Q: The target is a YbjN domain-containing protein from Bacteroidales: MRQEEIVNEIIKKCGNAEIIPSMGWHFMYNGRNFFYITGKDDGMIRFCIPHLVKADGYDVTQLSEAINDTNRSVKFIKVVKLDCGSVSLNYDHKTSPDETAADIVSHIITALDFASAYLLNKLKRK

The starting antibody Fv, numbered sequentially along each chain, is: VH: QVQLQESGPGLVKPSQTLSLTCSFSGFKLTTRYVGVGWIRQPSGKGLEWLAHIFYDDDKSYNPSLKSRLTISKDTSKNQVSLKITSVTAADTAVYFCAHTHEIPNYFDYWGQGTLVTVSS VL: DIQMTQSTSSLSASVGDRVTITCRASQSISRGLNWYQQKPGKAVKLLIYYASSLASGVPSRFSGSGSGTDYTLTISSLQQEDFATYFCQQGYSPSTTFGQGTKLEIK

Modelled complex:
């Protein structure tokens, strides 16, 4: 599965993609910033929603519980609090020879968007 | 081409166990994020989700029926089975199986359905 | 359980009309909302998944919108083959639920 095939499916689903030197590709979907992180050719692809929320905007216990609930409830997605205090979501996928970019790219983008909305919904609950 | 077909007994007596089989082709229940679900529809009424099972044997059941439902898969036969214990007239419905996606959930290909009548 | 409410059980419309069907969730479902079409004696057909994504082979006159608790299915110019019952379904929770359906009838 080549980078060009992945980017073509991003453009087909989302209507946009912009190369970010030394990182990968940026694109918008449903009002959120997504990145396709290009890097080592190790058979892995990474998509990410960076900086979904800042940790200092929330109670520590509330945030920790929401992150844990999302990681437990939404498969494939890792919700990570970064050292800078940003909360980001990652989908790491190991490619297989039988997969097409058409199926997997649409799934990854939809699943990441869902997981971000799931986390935000958990953070609104008091 | 994704295709699913339900098979069942047609007629079941009250208090018995209803057994249903979904046979499918055009996909394998080994593909990540793919599953099969069961939905029923009583005559003239809406759709009621019963259960689903995914590639990794992850299962969910309708909470109001959970104690009576068992879903299982036979990956080598491309089949998914549903059992409903202690049936009553309220279980009379058309039963559908459907190809589903886990996250977010939706049912993109459906069988034609099989009618099951619970009657003395 | 997340309850899905379709406030209108039946709508009458003419060919060529713009039709809107609404669905409300008892809590935010974060765009995890899907739309289905059912005709008598036929298999159920997915129209829209994840609030606004058009399913494969579905005509472009169908569209979906909404967020949070309120969602709509729109048919921009009603065709003869579109007279059917329409169901919404939330795919947000592992315990998925359907609305009661909206029957679209010829006027």
């Amino acid at each position: 599965m080549r980078q060009e095939e992945i980017v073509n499916e991003i453009i087909k689903k989302c209507g946009n993609a912009e190369i970010i030197p030394s990182m990968g590709w940026h694109f918008m979907y449903n009002g959120r910033n997504f990145f396709y992180i290009t890097g080592k050719d190790d058979g892995m692809i990474r998509f990410c929603i960076p900086h979904l929320v800042k940790a200092d905007g929330y109670d520590v216990t509330q945030l920790s519980e929401a992150i844990n609930d999302t990681n437990r409830s939404v498969k494939f997605i890792k919700v990570v609090k970064l050292d800078c205090g940003s909360v980001s979501l990652n989908y790491d996928h190991k490619t297989s020879p039988d997969e097409t970019a058409a199926d997997i790219v649409s799934h990854i983008i939809t699943a990441l968007d869902f997981a971000s909305a799931y986390l935000l919904n958990k953070l609104k609950r008091k | 081409q994704v295709q699913l077909q339900e098979s069942g007994p047609g007629l079941v007596k009250p208090s018995q166990t209803l057994s249903l089989t979904c046979s499918f082709s055009g996909f394998k229940l080994t593909t990540r994020y793919v599953g099969v679900g069961w939905i029923r529809q009583p005559s003239g009424k809406g759709l009621e989700w019963l259960a689903h099972i995914f590639y990794d044997d992850d299962k969910s059941y309708n909470p109001s029926l959970k104690s009576r439902l068992t879903i299982s898969k036979d990956t080598s036969k491309n089949q998914v089975s549903l059992k409903i214990t202690s049936v009553t007239a309220a279980d009379t419905a058309v039963y559908f199986c459907a190809h589903t996606h886990e996250i977010p959930n939706y049912f993109d290909y459906w069988g034609q359905g099989t009618l099951v009548t619970v009657s003395s | 359980d997340i309850q899905m409410t379709q406030s209108t059980s039946s709508l009458s419309a003419s060919v060529g009309d713009r039709v809107t069907i609404t669905c409300r969730a008892s809590q935010s479902i974060s765009r995890g909302l899907n739309w289905y079409q059912q005709k008598p004696g036929k298999a159920v057909k997915l129209l829209i998944y994840y609030a606004s994504s058009l399913a494969s082979g579905v005509p472009s006159r169908f569209s979906g919108s909404g967020s949070g608790t309120d969602y709509t299915l729109t048919i921009s110019s009603l065709q003869q083959e579109d007279f059917a019952t329409y169901f919404c379904q939330q795919g947000y929770s592992p315990s998925t639920t359907f609305g009661q359906g909206t029957k679209l009838e010829i006027k």

All structures and changes in binding here are predictions, not measurements.

Is binding stronger or weaker with VL Y50S?

A: Far weaker, by prediction. VL Tyr50 lies against target Thr110, Asp113 and Phe114, hydrogen bonding to Asp113 and the Phe114 backbone. Serine probably cannot span that patch, and the mutant has no reliable pose.

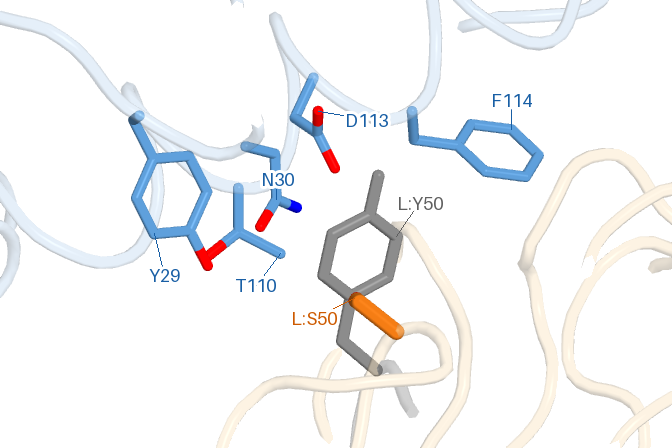
VL Y50S near target Thr110, Asp113 and Phe114, with the old side chain gray, the new one orange and target residues blue. The close-ups each come from a single predicted structure, whose polar contacts are dashed; the discussion ignores those that don't recur across predictions.

Q: Does VL S28F + VL S30R weaken or strengthen the grip?

A: It greatly weakens the predicted grip. VL Ser28 grazes target Asn121, and VL Ser30 rests on target Ala117. Larger residues may crowd this helix, but the mutant cannot be placed confidently, and neither mutation is isolated.

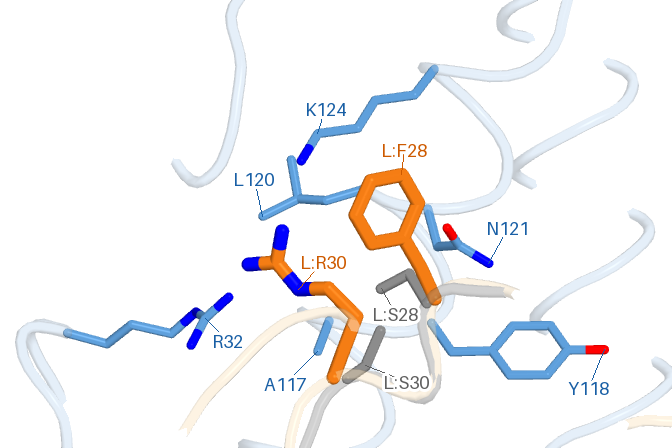
VL S28F + VL S30R, overlaid on the parent's pose, near target Ala117, Tyr118 and Asn121.

Q: Does VH D58N + VH E102T push affinity up or down?

A: Predicted affinity goes far down. Both original residues form salt bridges with target Lys75. Removing two negative charges around this lysine may be the cause, though no dependable pose shows it.

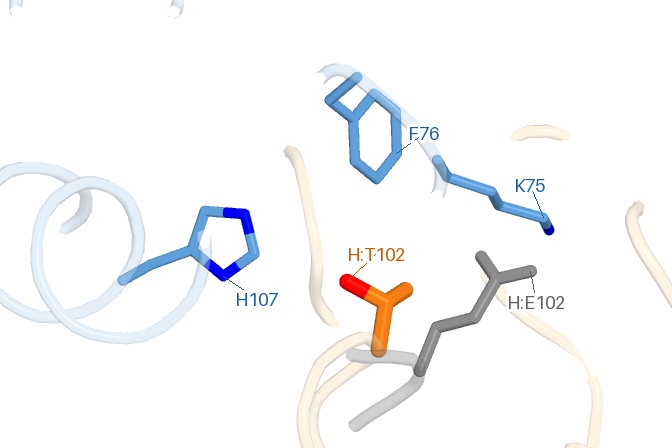
VH E102T near target Lys75, Phe76 and His107.

Q: Which describes VL R31K, stronger or weaker?

A: Much weaker in the model. VL Arg31 only brushes target Asn30 and Asp113, and lysine keeps its charge. The mutant's placement is uncertain, and these contacts do not explain the loss.

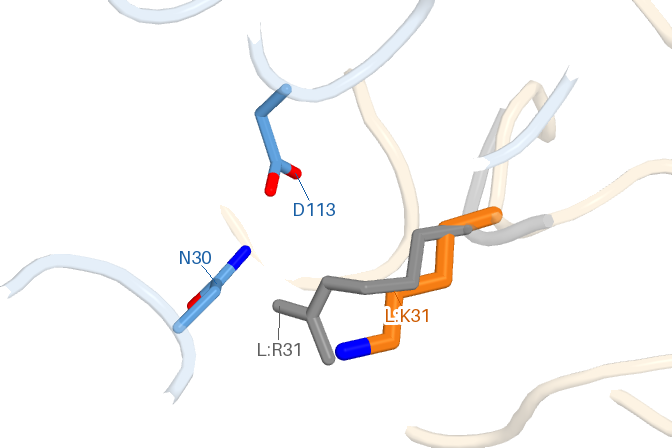
VL R31K near target Asn30 and Asp113.

Q: Does VH E102I + VL S30A loosen or tighten the grip?

A: It tightens the predicted grip greatly, and this mutant becomes the parent. VH Ile102 gives up a salt bridge to target Lys75 but lies against both that lysine and target Phe76. VL Ala30 stays on target Ala117. Elsewhere, VL Ser28 gains a hydrogen bond to target Asn121, while VH Tyr33 and VH Tyr55 leave target Phe76 and VH Pro104 leaves target Thr110.

Both mutations put nonpolar side chains against nonpolar surface, which plausibly avoids the cost of stripping water from polar groups. Neither can take the credit alone.

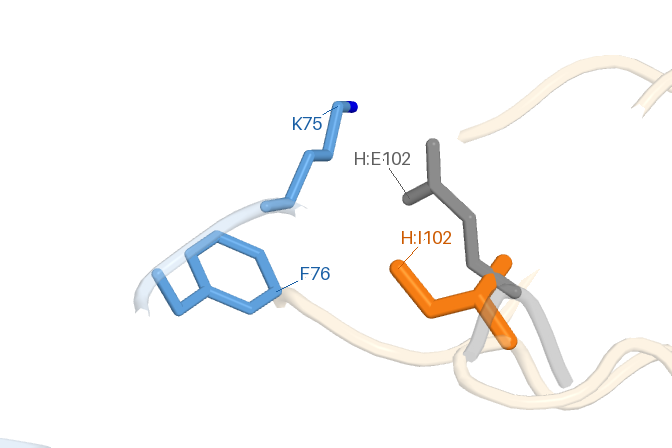
VH E102I near target Lys75 and Phe76.

Q: On that parent, does VL S53N move affinity up or down?

A: Down, as computed. VL Ser53 skims target Lys13 and Tyr29, whereas asparagine hydrogen bonds to Tyr29. The contacts leave the decline unexplained, although a new hydrogen bond need not repay those lost with water.

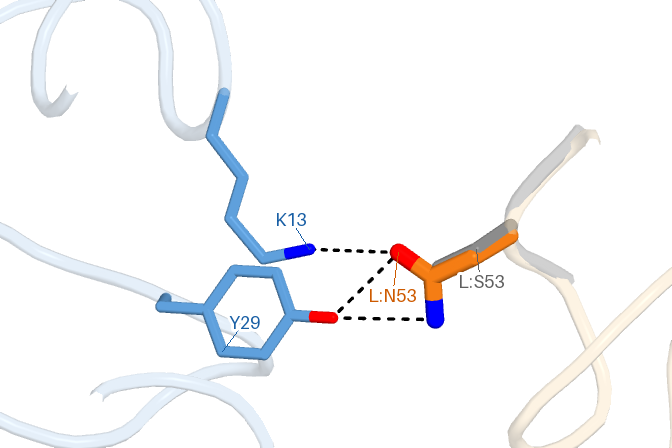
VL S53N near target Lys13 and Tyr29.

Q: Is VH R32L + VH P104L a stronger or weaker binder?

A: Weaker, the prediction says. VH Arg32 rests on target Phe76, while its replacement finds no lasting contact. VH Leu104 keeps proline's contact with target Phe114 and adds Thr110. VH Tyr33 returns to target Phe76, and VH Ile103 trades target Val74 for His107. Losing either the arginine contact or proline's rigidity could outweigh the gains.

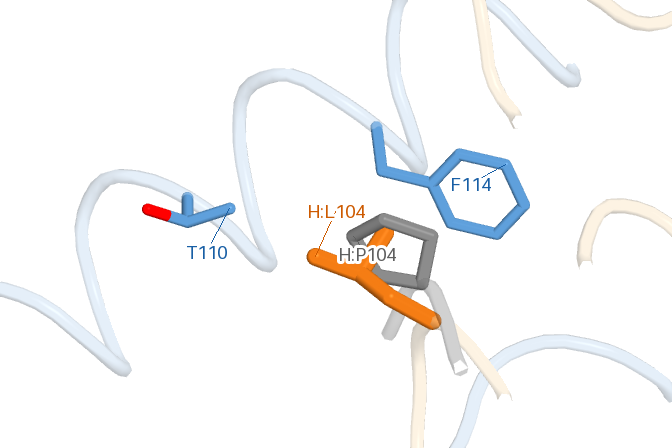
VH P104L near target Thr110 and Phe114.

Q: Does VH D56E + VL A30Q weaken or strengthen the hold?

A: It weakens the modelled hold. The salt bridge from VH Asp56 to target Lys75 disappears with glutamate, suggesting that length matters as well as charge. VL Gln30 keeps target Ala117 and hydrogen bonds to target Asn121, but VL Ser28 and VL Tyr92 lose their bonds to that asparagine. Either mutation could be responsible.

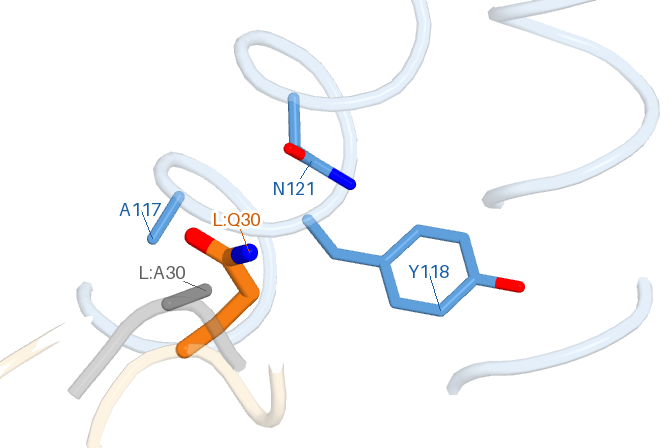
VL A30Q near target Ala117, Tyr118 and Asn121.

Q: Does affinity rise or fall with VH I103L + VL Y50K?

A: It is expected to fall. VH Ile103 nestles among target Val74, Lys75, Phe76, Ala111 and Phe114, and leucine loses Val74 and Lys75. VL Lys50 merely grazes target Thr110, without the tyrosine's packing and hydrogen bonds. The binder also shifts: VH Arg32 leaves target Phe76 for a salt bridge with target Glu99. The fit seems poorer at both mutated sites.

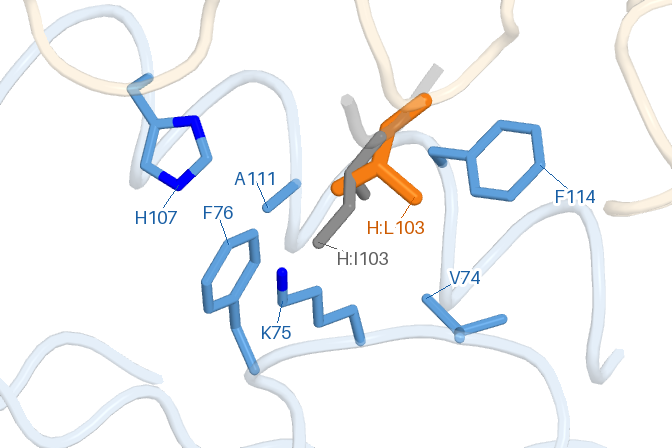
VH I103L near target Val74, Lys75, Phe76, Ala111 and Phe114.

Q: Is binding stronger or weaker with VH F54L?

A: Stronger, by prediction, so this mutant becomes the parent. VH Phe54 has no persistent target contact, and leucine only brushes target Lys75, while VH Tyr33 loses target Ile104. The contacts do not explain the gain, though a smaller side chain might let neighboring loops settle.

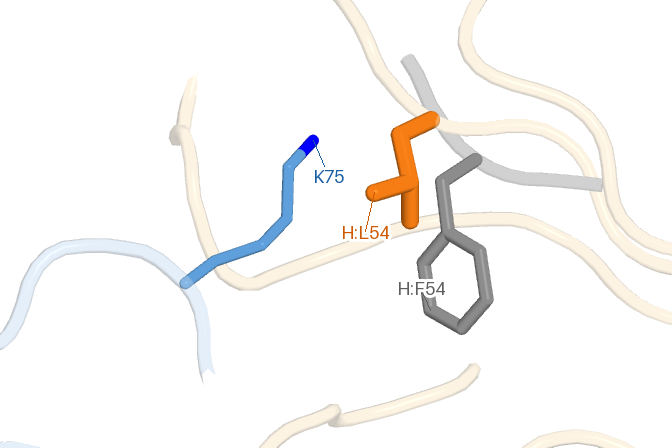
VH F54L near target Lys75.

Q: Does VL A30W + VL Y92A weaken or strengthen the grip?

A: It weakens the predicted grip sharply. VL Trp30 spreads beyond target Ala117 onto Phe114, Tyr118 and Asn121, hydrogen bonding to the last. VL Ala92 retains target Phe114 but loses the tyrosine's contact with Tyr118 and bond to Asn121. VH Arg32 and VH Ile102 also leave target Phe76. Despite new VH hydrogen bonds to target Tyr91 and Lys94, relocating the aromatic bulk apparently disturbs the wider fit.

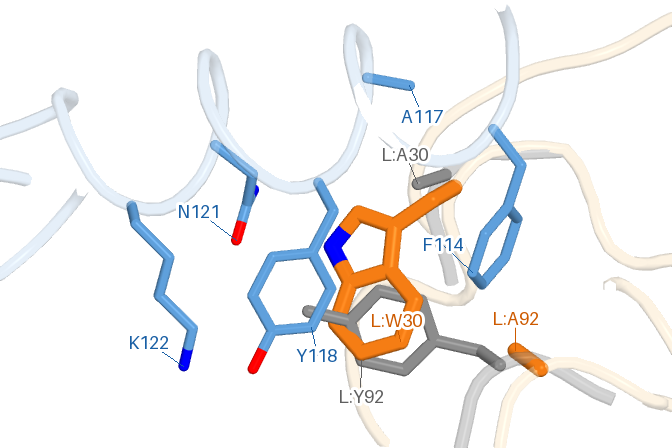
VL A30W + VL Y92A near target Phe114, Ala117, Tyr118 and Asn121.

Q: Does VH I102G send affinity up or down?

A: Down, in the model. VH Ile102 sits against target Phe76, whereas glycine makes no stable contact. VH Tyr33 and VH Tyr55 move onto that ring without making up the loss. This single mutation suggests that isoleucine's packing matters, though glycine may also loosen the loop.

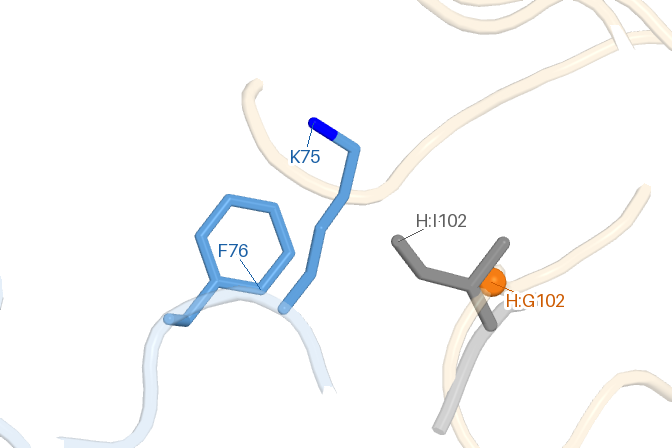
VH I102G near target Lys75 and Phe76.

Q: Which describes VH R32Y + VL S53F, stronger or weaker?

A: Far weaker, as predicted. VH Arg32 leans on target Phe76, and VL Ser53 lightly touches target Lys13 and Tyr29. Rigid rings may not fit at one or both sites, but without a trustworthy pose that remains a guess.

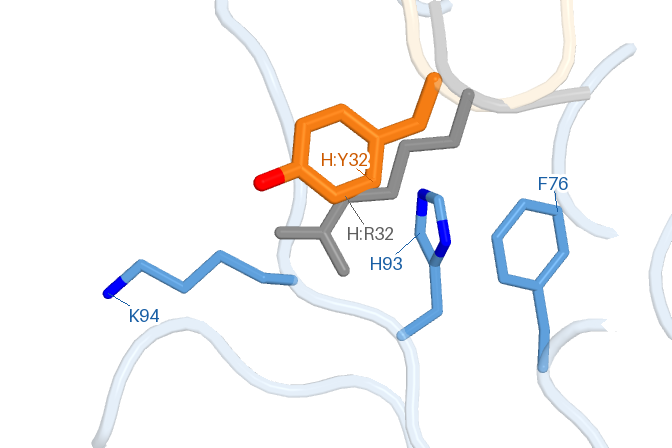
VH R32Y, overlaid on the parent's pose, near target Phe76, His93 and Lys94.

Q: Does VH Y33F + VL A30G loosen or tighten the hold?

A: Neither: the computed hold is essentially unchanged, and the parent stays. VH Phe33 keeps target His107 and exchanges His93 for Ile104. VL Gly30 only skims target Ala117 and Asn121, while VL Arg31 settles against target Asn30. The hydroxyl and methyl groups may be dispensable, or their effects may cancel.

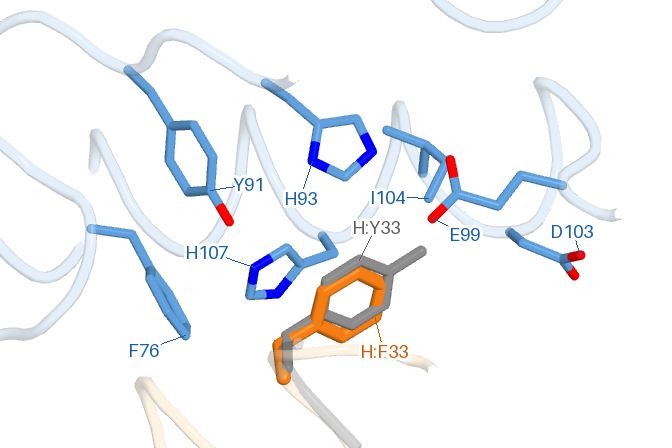
VH Y33F near target His93, Ile104 and His107.

Q: Does VL I29F push affinity up or down?

A: Far down, by prediction. VL Ile29 just reaches target Phe114, and phenylalanine makes no lasting contact. VH Tyr33 regains target Ile104, but VL Ser28 loses its hydrogen bonds to target Asn121, so the larger ring may distort its own loop.

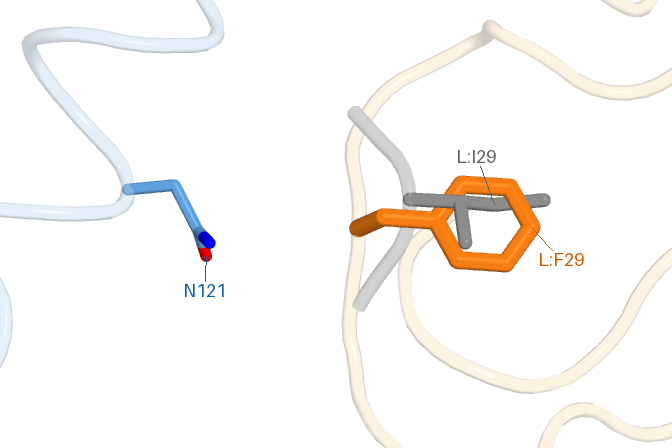
VL I29F near target Asn121.

Q: Which design is best overall?

A: The one carrying VH F54L + VH E102I + VL S30A. It is predicted to bind far better than the start, with a confidently modelled interface: VH: QVQLQESGPGLVKPSQTLSLTCSFSGFKLTTRYVGVGWIRQPSGKGLEWLAHILYDDDKSYNPSLKSRLTISKDTSKNQVSLKITSVTAADTAVYFCAHTHIIPNYFDYWGQGTLVTVSS VL: DIQMTQSTSSLSASVGDRVTITCRASQSIARGLNWYQQKPGKAVKLLIYYASSLASGVPSRFSGSGSGTDYTLTISSLQQEDFATYFCQQGYSPSTTFGQGTKLEIK

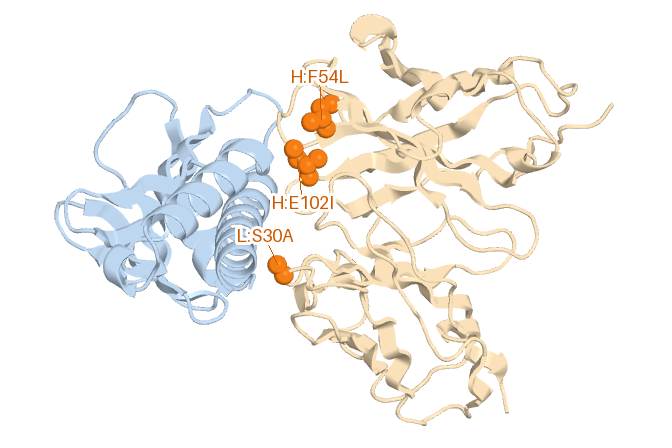
The final complex, with the target pale blue, the binder pale orange and the side chains of VH F54L + VH E102I + VL S30A as orange spheres.

Q: What does this target want from a binder?

A: The predictions favor nonpolar cover over target Phe76 and Phe114. VH Arg32 and VH Ile102 meet the former, VH Pro104 meets the latter, and VH Ile103 spans both. They also favor short acidic side chains, VH Asp56 and VH Asp58, beside target Lys75, with leucine rather than phenylalanine at VH position 54.

Along the target helix, the preferred arrangement uses VL Tyr50 and VL Tyr92 for both packing and hydrogen bonds, a small residue at VL position 30 facing target Ala117, and VL Ser28 bonded to target Asn121.

The predictions argue against added bulk at VL positions 28 to 30 and 53, and against removing those tyrosines, though much of that evidence comes from paired mutations. Even a conservative swap such as VL R31K can be costly, and extra contacts alone do not ensure better predicted binding.